# Substitutions in a minibinder against a YCII-related domain-containing protein

The starting design was a 70-residue minibinder that laid its first strand alongside a strand of the target, a YCII-related domain-containing protein, and rested its first helix on the neighboring surface.

Target sequence: MAATPQVDFALDTYECIVLYPGPSGRALPEETVQRLQAEHLHHMQALQRRGFILVDGSVDGPAREPDPPIGFGLARTGSVDDVRSVMEADPAVQAGLYRVDVLTFLCPAGSLEFPLAAKQR

Starting binder sequence: RTLRVVVRPDPEPRDPGREGYIVTITAAEPSPSIDNEVYAVLRYLAMHGFRNVTVRLIVAGKELDREYRQ

The predicted pose of the binder on its target:
């Protein structure tokens, strides 16, 4: 007999970058923090110009944990490890000003478009 | 990349005392993140009530012999 009705749908996959305050940030001098913030911005801008990162932004809001996230981004490289490696090269991450998680993000297919990322190439 | 997900009832579920499902996940191309993606799909399905799942993973037209736990 033919199979009973089934559920059939599609999901788009991305690498999700979540940026947090890092373990060393409270101990860093103000001038060092400002320099690392500028270096972080340059790192992210270069990745966006290469089309490696589709979108990058800041997040803010009350959290249940002491160190809530401060940044969010999406990539679509096909490799969480590749994205993690690139983010580990960020001087602000290396110095412990920021900490990063890279996760798999799924959403219904066709939910997202990135018109500014396409133009930059 | 995009995954196709097909969920149908399992006539021989892993836990025979509960309703079970066969979840076929199809990816057009290989990816080093495929295991992470499969587990994310399974979490998504569990949130919507599809538990007691057996996964069939098809990548680039070939079924892979991999085990995924709930």
């Amino acid at each position: 007999m033919a199979a009973t009705p089934q559920v059939d749908f599609a999901l788009d996959t991305y690498e999700c970058i979540v940026l947090y305050p890092g373990p060393s940030g409270r101990a860093l001098p103000e001038e060092t923090v400002q320099r690392l913030q500028a270096e972080h911005l340059h790192h992210m801008q270069a990745l966006q110009r290469r089309g490696f990162i589709l979108v990058d932004g800041s997040v803010d809001g009350p959290a249940r944990e002491p160190d809530p996230p401060i940044g969010f981004g999406l990539a679509r490289t096909g490799s969480v490890d590749d994205v993690r490696s690139v983010m580990e090269a960020d001087p602000a991450v290396q110095a412990g000003l920021y900490r990063v998680d890279v996760l798999t993000f799924l959403c219904p297919a066709g939910s997202l478009e990135f018109p500014l990322a396409a133009k930059q190439r | 990349r995009t995954l196709r997900v097909v969920v149908r009832p399992d006539p021989e579920p892993r836990d025979p005392g509960r309703e079970g499902y066969i979840v076929t996940i199809t990816a057009a191309e290989p990816s080093p993140s495929i295991d992470n993606e499969v587990y994310a799909v399974l979490r998504y399905l569990a949130m919507h009530g599809f538990r007691n799942v057996t996964v069939r993973l098809i990548v680039a037209g070939k079924e892979l012999d991999r085990e995924y736990r709930q």

Binder residues R1, L3, V5 and V7 paired through backbone hydrogen bonds with target T13, L11, F9 and V7, respectively. Between them, binder T2 hydrogen-bonded to target D12, and binder R4 formed a salt bridge with target D8. The binder helix ran from target G78 and V80, past L106, to F9.

All structures and binding effects described here were computed, and none was measured. Each step modified the best design so far, termed the template.

## Step 1: A40R

A40, in the binder helix, lay against target L106. Arginine underperformed in silico and was not kept. No reliable pose emerged, but a charged group may have been poorly suited to this hydrophobic contact.

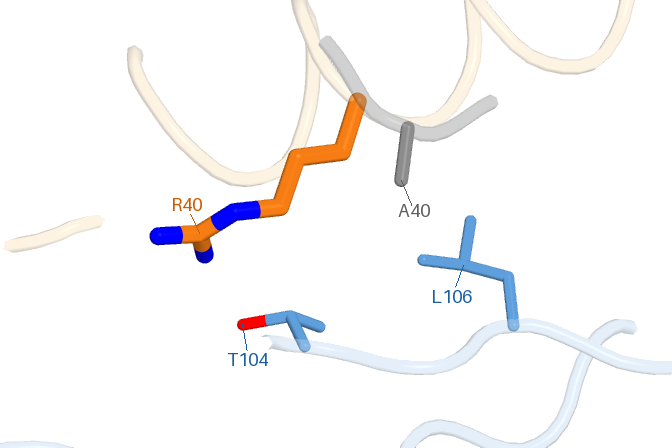
A40R near target T104 and L106, with the old side chain in gray, the new one in orange and target residues in blue. Dashes in these pictures mark polar contacts in a single prediction; the text goes by what most predictions agree on, which may be fewer bonds.

## Step 2: L45M

Farther along the binder helix, L45 contacted target F9. The calculation was indifferent to methionine, and the template kept leucine. M45 also rested on F9, suggesting that either nonpolar side chain could serve.

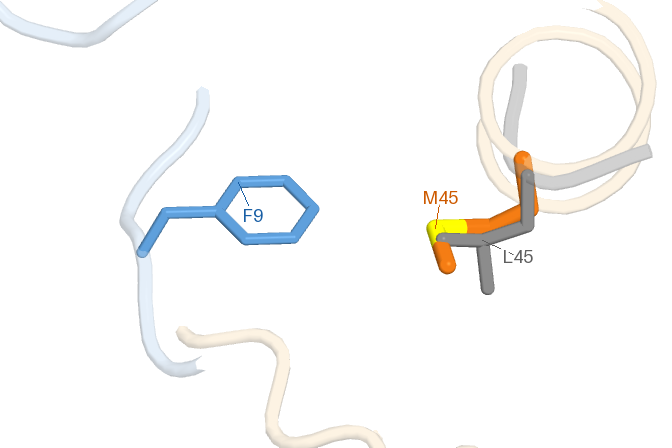
L45M beside target F9.

## Step 3: S33D

S33, at the start of the binder helix, hydrogen-bonded to the backbone of target G78 and V80. Aspartate was predicted to stabilize the complex and entered the template.

D33 kept the bond to V80 and packed against target S79 and V80, although neither it nor binder S31 still bonded to G78. A carboxylate is a strong acceptor for backbone amides at the start of a helix, where V80 lay. This may have outweighed repulsion from nearby target E15.

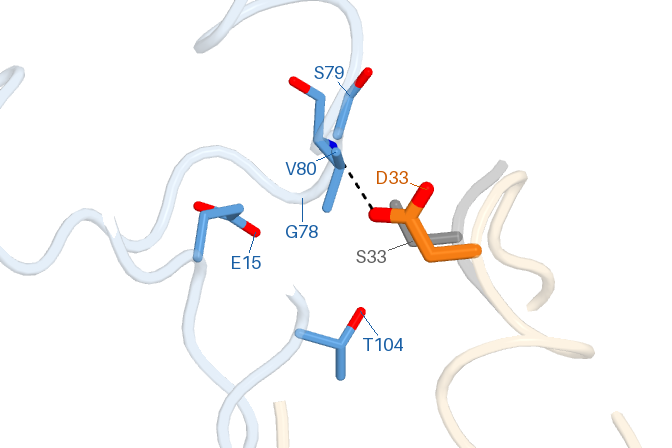
S33D with target E15, G78, S79 and V80.

## Step 4: L3P+R8Y+P32V

In the binder's first strand, L3 paired with target L11 and contacted T13, while R8 lay against target P5. Binder loop residue P32 grazed target G78 and S79. The combination was strongly disfavored by the calculation and discarded. It had no dependable pose. Proline lacks the amide hydrogen used in strand pairing, making L3P a plausible but unisolated cause.

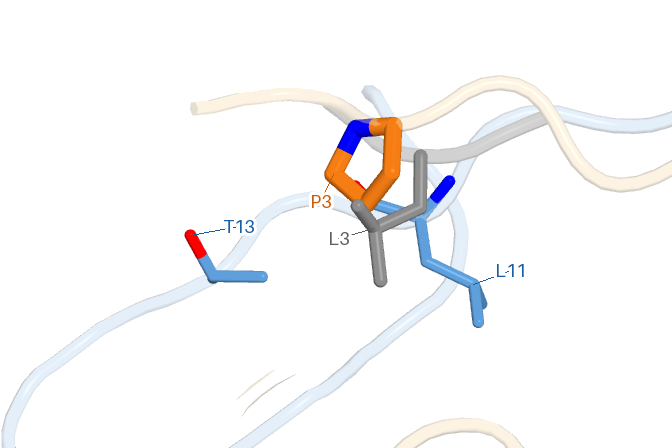
L3P with target L11 and T13.

## Step 5: T2F

Binder T2, in the first strand, hydrogen-bonded to target D12. Phenylalanine was predicted to destabilize the complex, so threonine stayed. The ring reached target A10, but this nonpolar contact apparently did not repay the lost hydrogen bond.

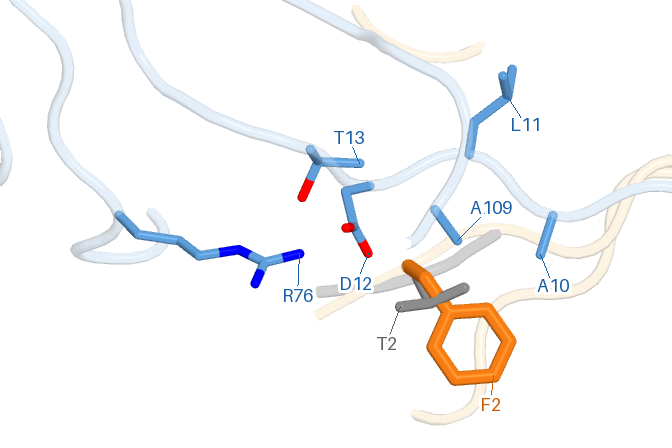
T2F among target residues including A10 and D12.

## Step 6: R1I+V7F+V41I

The backbone of the binder's terminal R1 bonded to target T13 and R76. Binder strand residue V7 paired with target Q6 and V7, and helix residue V41 contacted target L106. The variant underperformed the template by a wide margin in silico and was dropped. It could not be placed reliably. An aromatic ring at position 7 might have crowded the paired strands, but the substitutions were not tested separately.

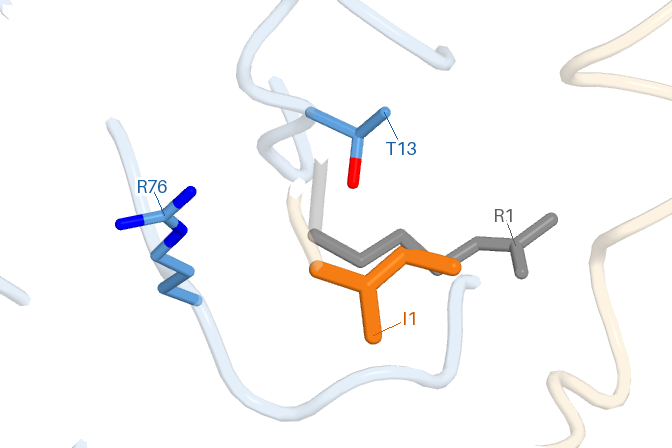
R1I near target T13 and R76.

## Step 7: V5L+Y21T+L45Y

Binder strand residue V5 and helix residue L45 both lay against target F9, while Y21, in the binder's second strand, only brushed target Q6. The calculation strongly disfavored the set, leaving the template unchanged. The binding geometry was unresolved, so crowding of F9 by larger side chains remained a conjecture.

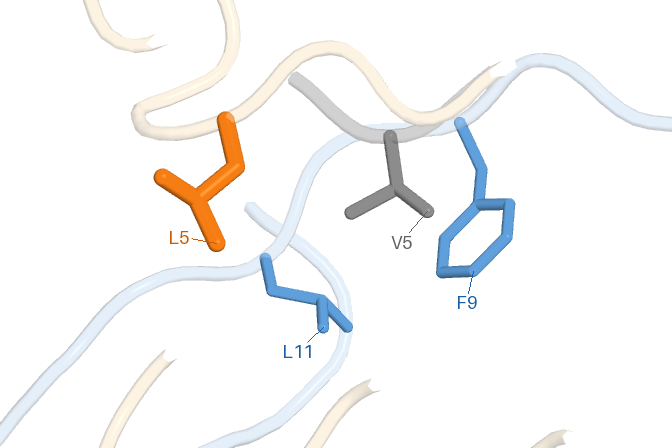
V5L with target F9 and L11, the variant overlaid on the template's pose.

## Step 8: L3E+R8G+A40M

Binder L3 paired with target L11 and touched T13, binder R8 contacted target P5, and binder A40 met target L106. These substitutions were predicted to destabilize the complex greatly and were not retained. No trustworthy pose resulted. The new charge at position 3 or the flexibility of glycine could have disturbed the strand, and the effect of methionine in the helix could not be separated from theirs.

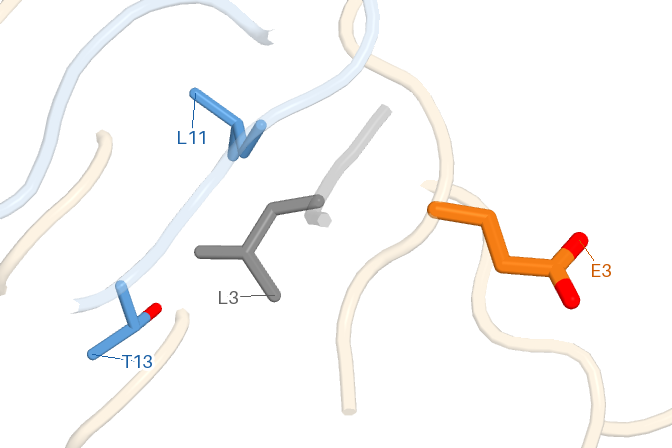
L3E beside target L11 and T13.

## Step 9: V41Q

V41 in the binder helix rested on target L106. Glutamine underperformed in silico, and valine remained. Q41 contacted target F9 and L11. Binder N36 and E37 gained contact with target T104, and E37 also with L106, but binder Y44 and L45 left F9. A polar amide among hydrophobic residues may have shifted the helix unfavorably.

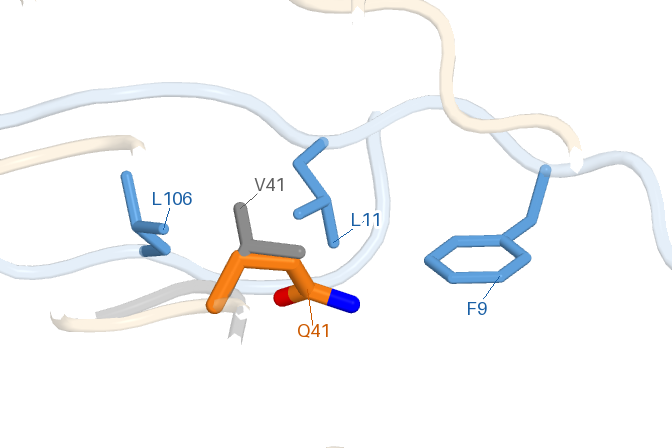
V41Q with target F9, L11 and L106.

## Step 10: Y21H+A40G+F50Y

Binder Y21 made marginal contact with target Q6, binder A40 lay on target L106, and binder loop residue F50 packed against target V7. The combination outperformed the template in silico and replaced it.

H21 hydrogen-bonded to Q6, Y50 kept the V7 contact, and G40 scarcely reached L106. Binder V41 lost its packing against L106, while binder N36 gained packing and a hydrogen bond with target T104. The new polar contacts may explain the gain, although no single substitution could be credited.

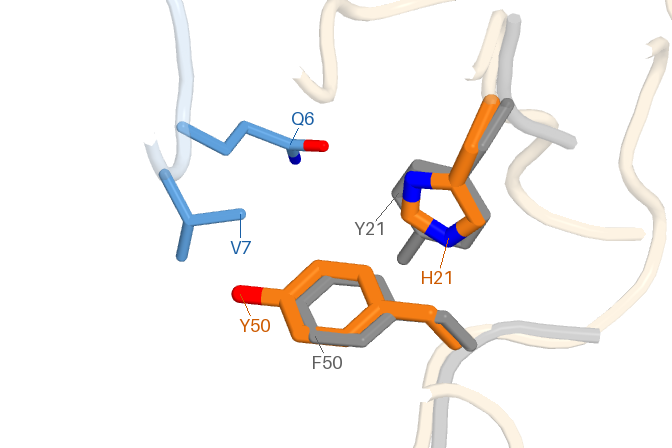
F50Y and Y21H with target Q6 and V7.

## Step 11: D65N

Binder loop residue D65 had no persistent contact with the target. Asparagine performed comparably in silico and was not adopted. N65 likewise stayed off the interface, which probably explained why removing the charge mattered little.

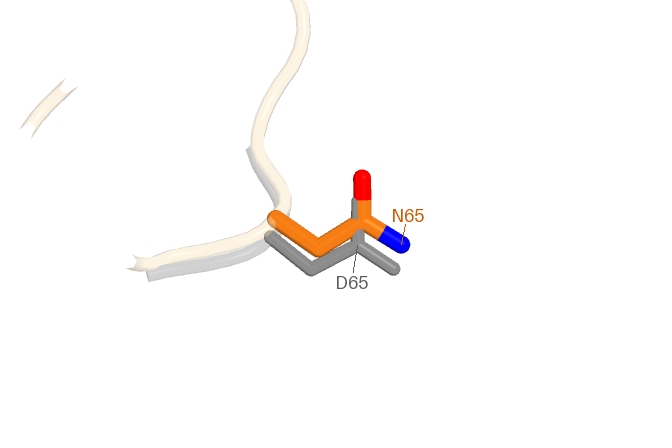
D65N, with no target residue close enough to be drawn.

## Step 12: R1N+V7L+E19N

Binder R1 bonded through its backbone to target T13 and R76, binder V7 paired with target Q6 and V7, and binder loop residue E19 hydrogen-bonded to Q6. The variant was disfavored by the calculation and set aside.

N1 preserved the backbone bonds and packed against T13, to which binder E37 gained a hydrogen bond. L7 still paired with and touched target V7, but neither L7 nor N19 bonded to Q6. The loss around Q6 may have outweighed the gains at T13.

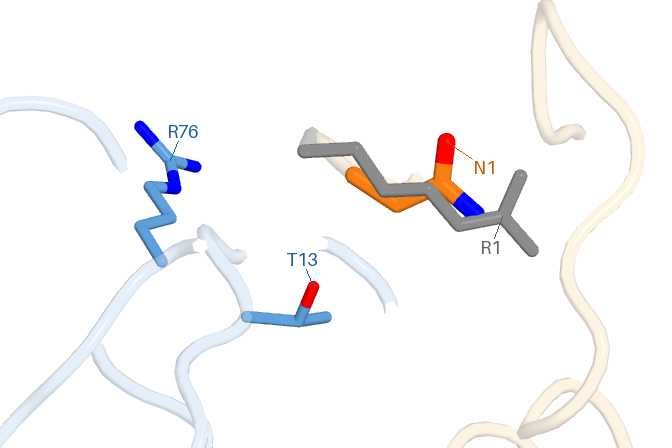
R1N beside target T13 and R76.

## Step 13: M47L

M47 lay in the binder helix without a lasting target contact. Leucine left predicted stability essentially unchanged, and the template kept methionine. L47 did not engage the target either, consistent with a conservative exchange outside the interface.

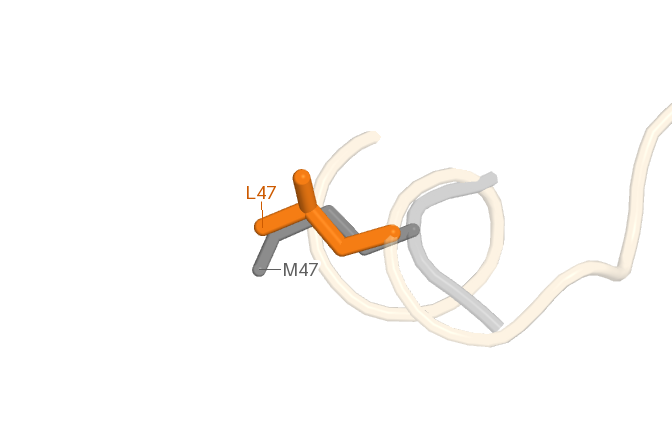
M47L, with no target residue near enough to appear.

## Step 14: R4V+V5I+P9V

Along the binder's first strand, R4 formed the salt bridge with target D8, V5 paired with and packed against target F9, and P9 touched target Q6. A large destabilization of the complex was predicted, and the variant was rejected. It lacked a credible pose. Valine could not have kept the salt bridge, and isoleucine may have fitted poorly beside F9, but neither effect was isolated.

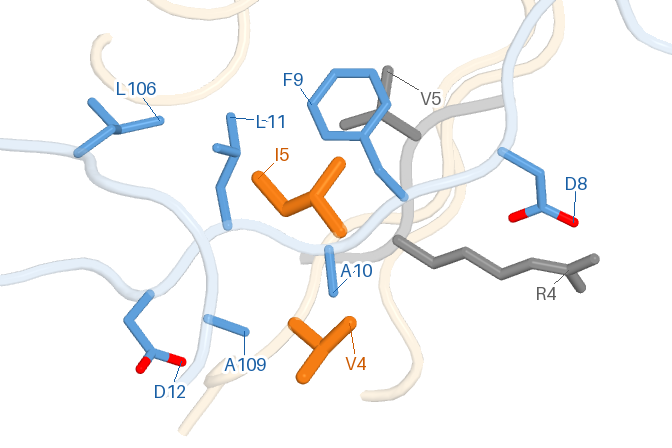
V5I and R4V near target residues including D8, F9 and L11, the variant overlaid on the template's pose.

## Step 15: V5R

Binder V5, midway along the paired strand, met target F9 through both backbone and side chain. Arginine alone underperformed severely in silico, so valine was retained. No reliable arrangement of the complex was found. A long, charged side chain probably did not suit this hydrophobic site. Together with the variants carrying leucine or isoleucine here, this suggested a preference for a compact nonpolar residue.

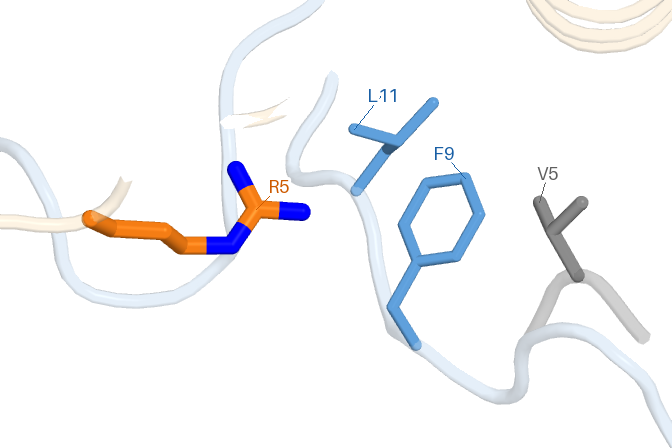
V5R with target F9 and L11, the variant superimposed on the template's pose.

## Step 16: R1S

Binder R1 engaged target T13 and R76 through its backbone. The calculation neither favored nor disfavored serine, and arginine stayed. S1 kept those bonds and added a side-chain hydrogen bond to T13 without evident benefit, implying that this position contributed mainly through its backbone.

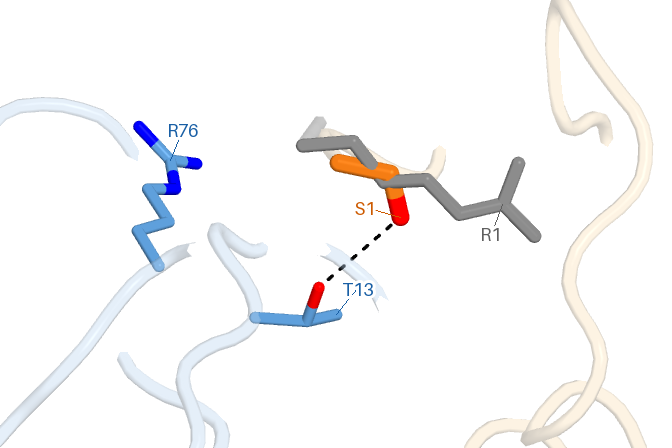
R1S with target T13 and R76.

## Step 17: H21Y+A28E+G40M+V41I

Binder H21 hydrogen-bonded to target Q6, while binder loop residue A28 had no regular target partner. In the binder helix, G40 skimmed target L106, and V41 lightly touched target L11 and L106. The calculation favored this combination, which became the template.

M40 packed against target T104 and L106, and I41 against L11, whereas Y21 and E28 made no sustained target contact. Binder S31 regained its bond to the target G78 backbone. Binder D33, N36 and E37 lost packing with target S79, T104 and T13, respectively. Fuller hydrophobic coverage by the helix was a likely, though unisolated, source of the gain. The result also suggested that V41I and A40M had not by themselves caused the losses in steps 6 and 8.

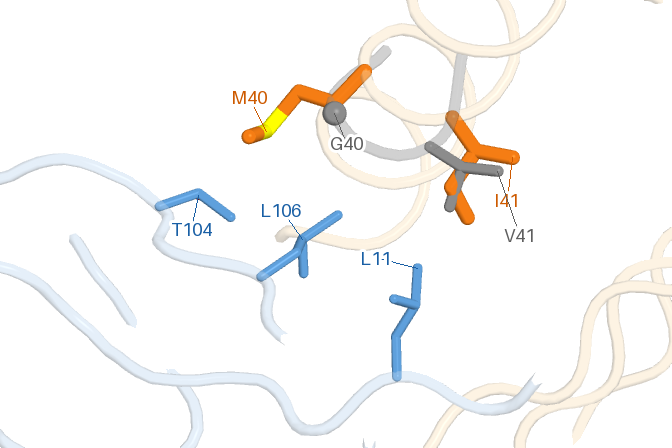
G40M and V41I with target L11, T104 and L106.

## Step 18: T2W

Binder strand residue T2 still hydrogen-bonded to target D12. Tryptophan was predicted to destabilize the complex severely and was not kept. W2 made only glancing contact with target L11 and D12, and binder R1 lost its backbone bond to target R76. As with phenylalanine, an aromatic ring seemed a poor replacement for the small hydroxyl-bearing side chain, and here it may also have displaced the binder's terminus.

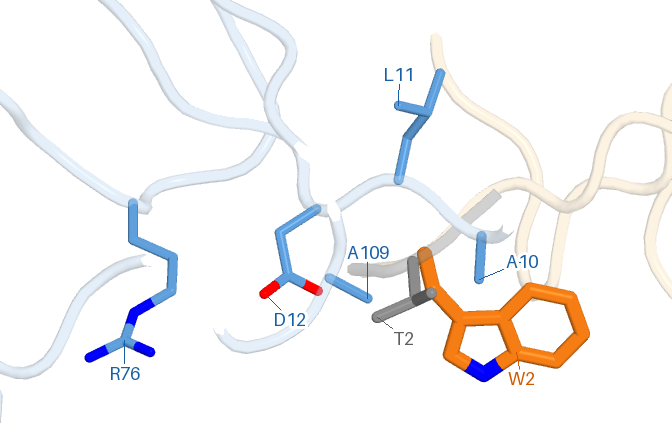
T2W among target residues including L11, D12 and R76.

## Final design: A28E+S33D+A40M+V41I+F50Y

The best design was the template from step 17, which far outperformed the starting design in silico and had a well-defined predicted interface. It accumulated the substitutions of steps 3, 10 and 17, with position 21 returning to tyrosine and position 40 passing through glycine to methionine.

Final binder sequence: RTLRVVVRPDPEPRDPGREGYIVTITAEEPSPDIDNEVYMILRYLAMHGYRNVTVRLIVAGKELDREYRQ

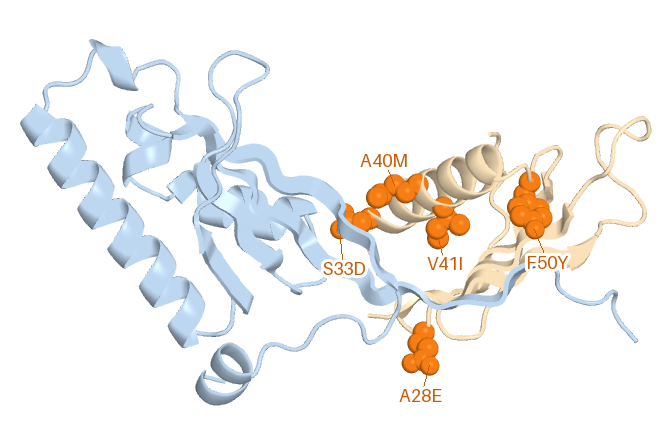
The final complex, with the target in pale blue, the binder in pale orange and side chains that differ from the start as orange spheres.

## What the predictions favored against this target

The predictions favored a binder strand whose positions 1, 3, 5 and 7 paired with target T13, L11, F9 and V7. The clearest side-chain preferences were threonine at position 2, bonding to target D12, and valine at position 5, against F9. Binder L3, V7 and R4, the salt-bridge partner of target D8, were also retained, although their replacements were tested only in combinations. Position 1 tolerated serine.

On the binder helix, the favored arrangement placed aspartate at position 33 against the target V80 backbone and a hydrogen-bonding asparagine at 36 beside target T104. Hydrophobic methionine and isoleucine at 40 and 41 covered target T104, L106 and L11, and an aromatic residue at binder loop position 50 covered target V7. Conservative substitutions at binder positions 45, 47 and 65 made little computed difference.

The predictions argued against large aromatics at binder position 2, arginine at 5 or 40, and glutamine at 41. They also disfavored every combination that altered the first strand, including those that introduced proline or glycine or removed its salt bridge.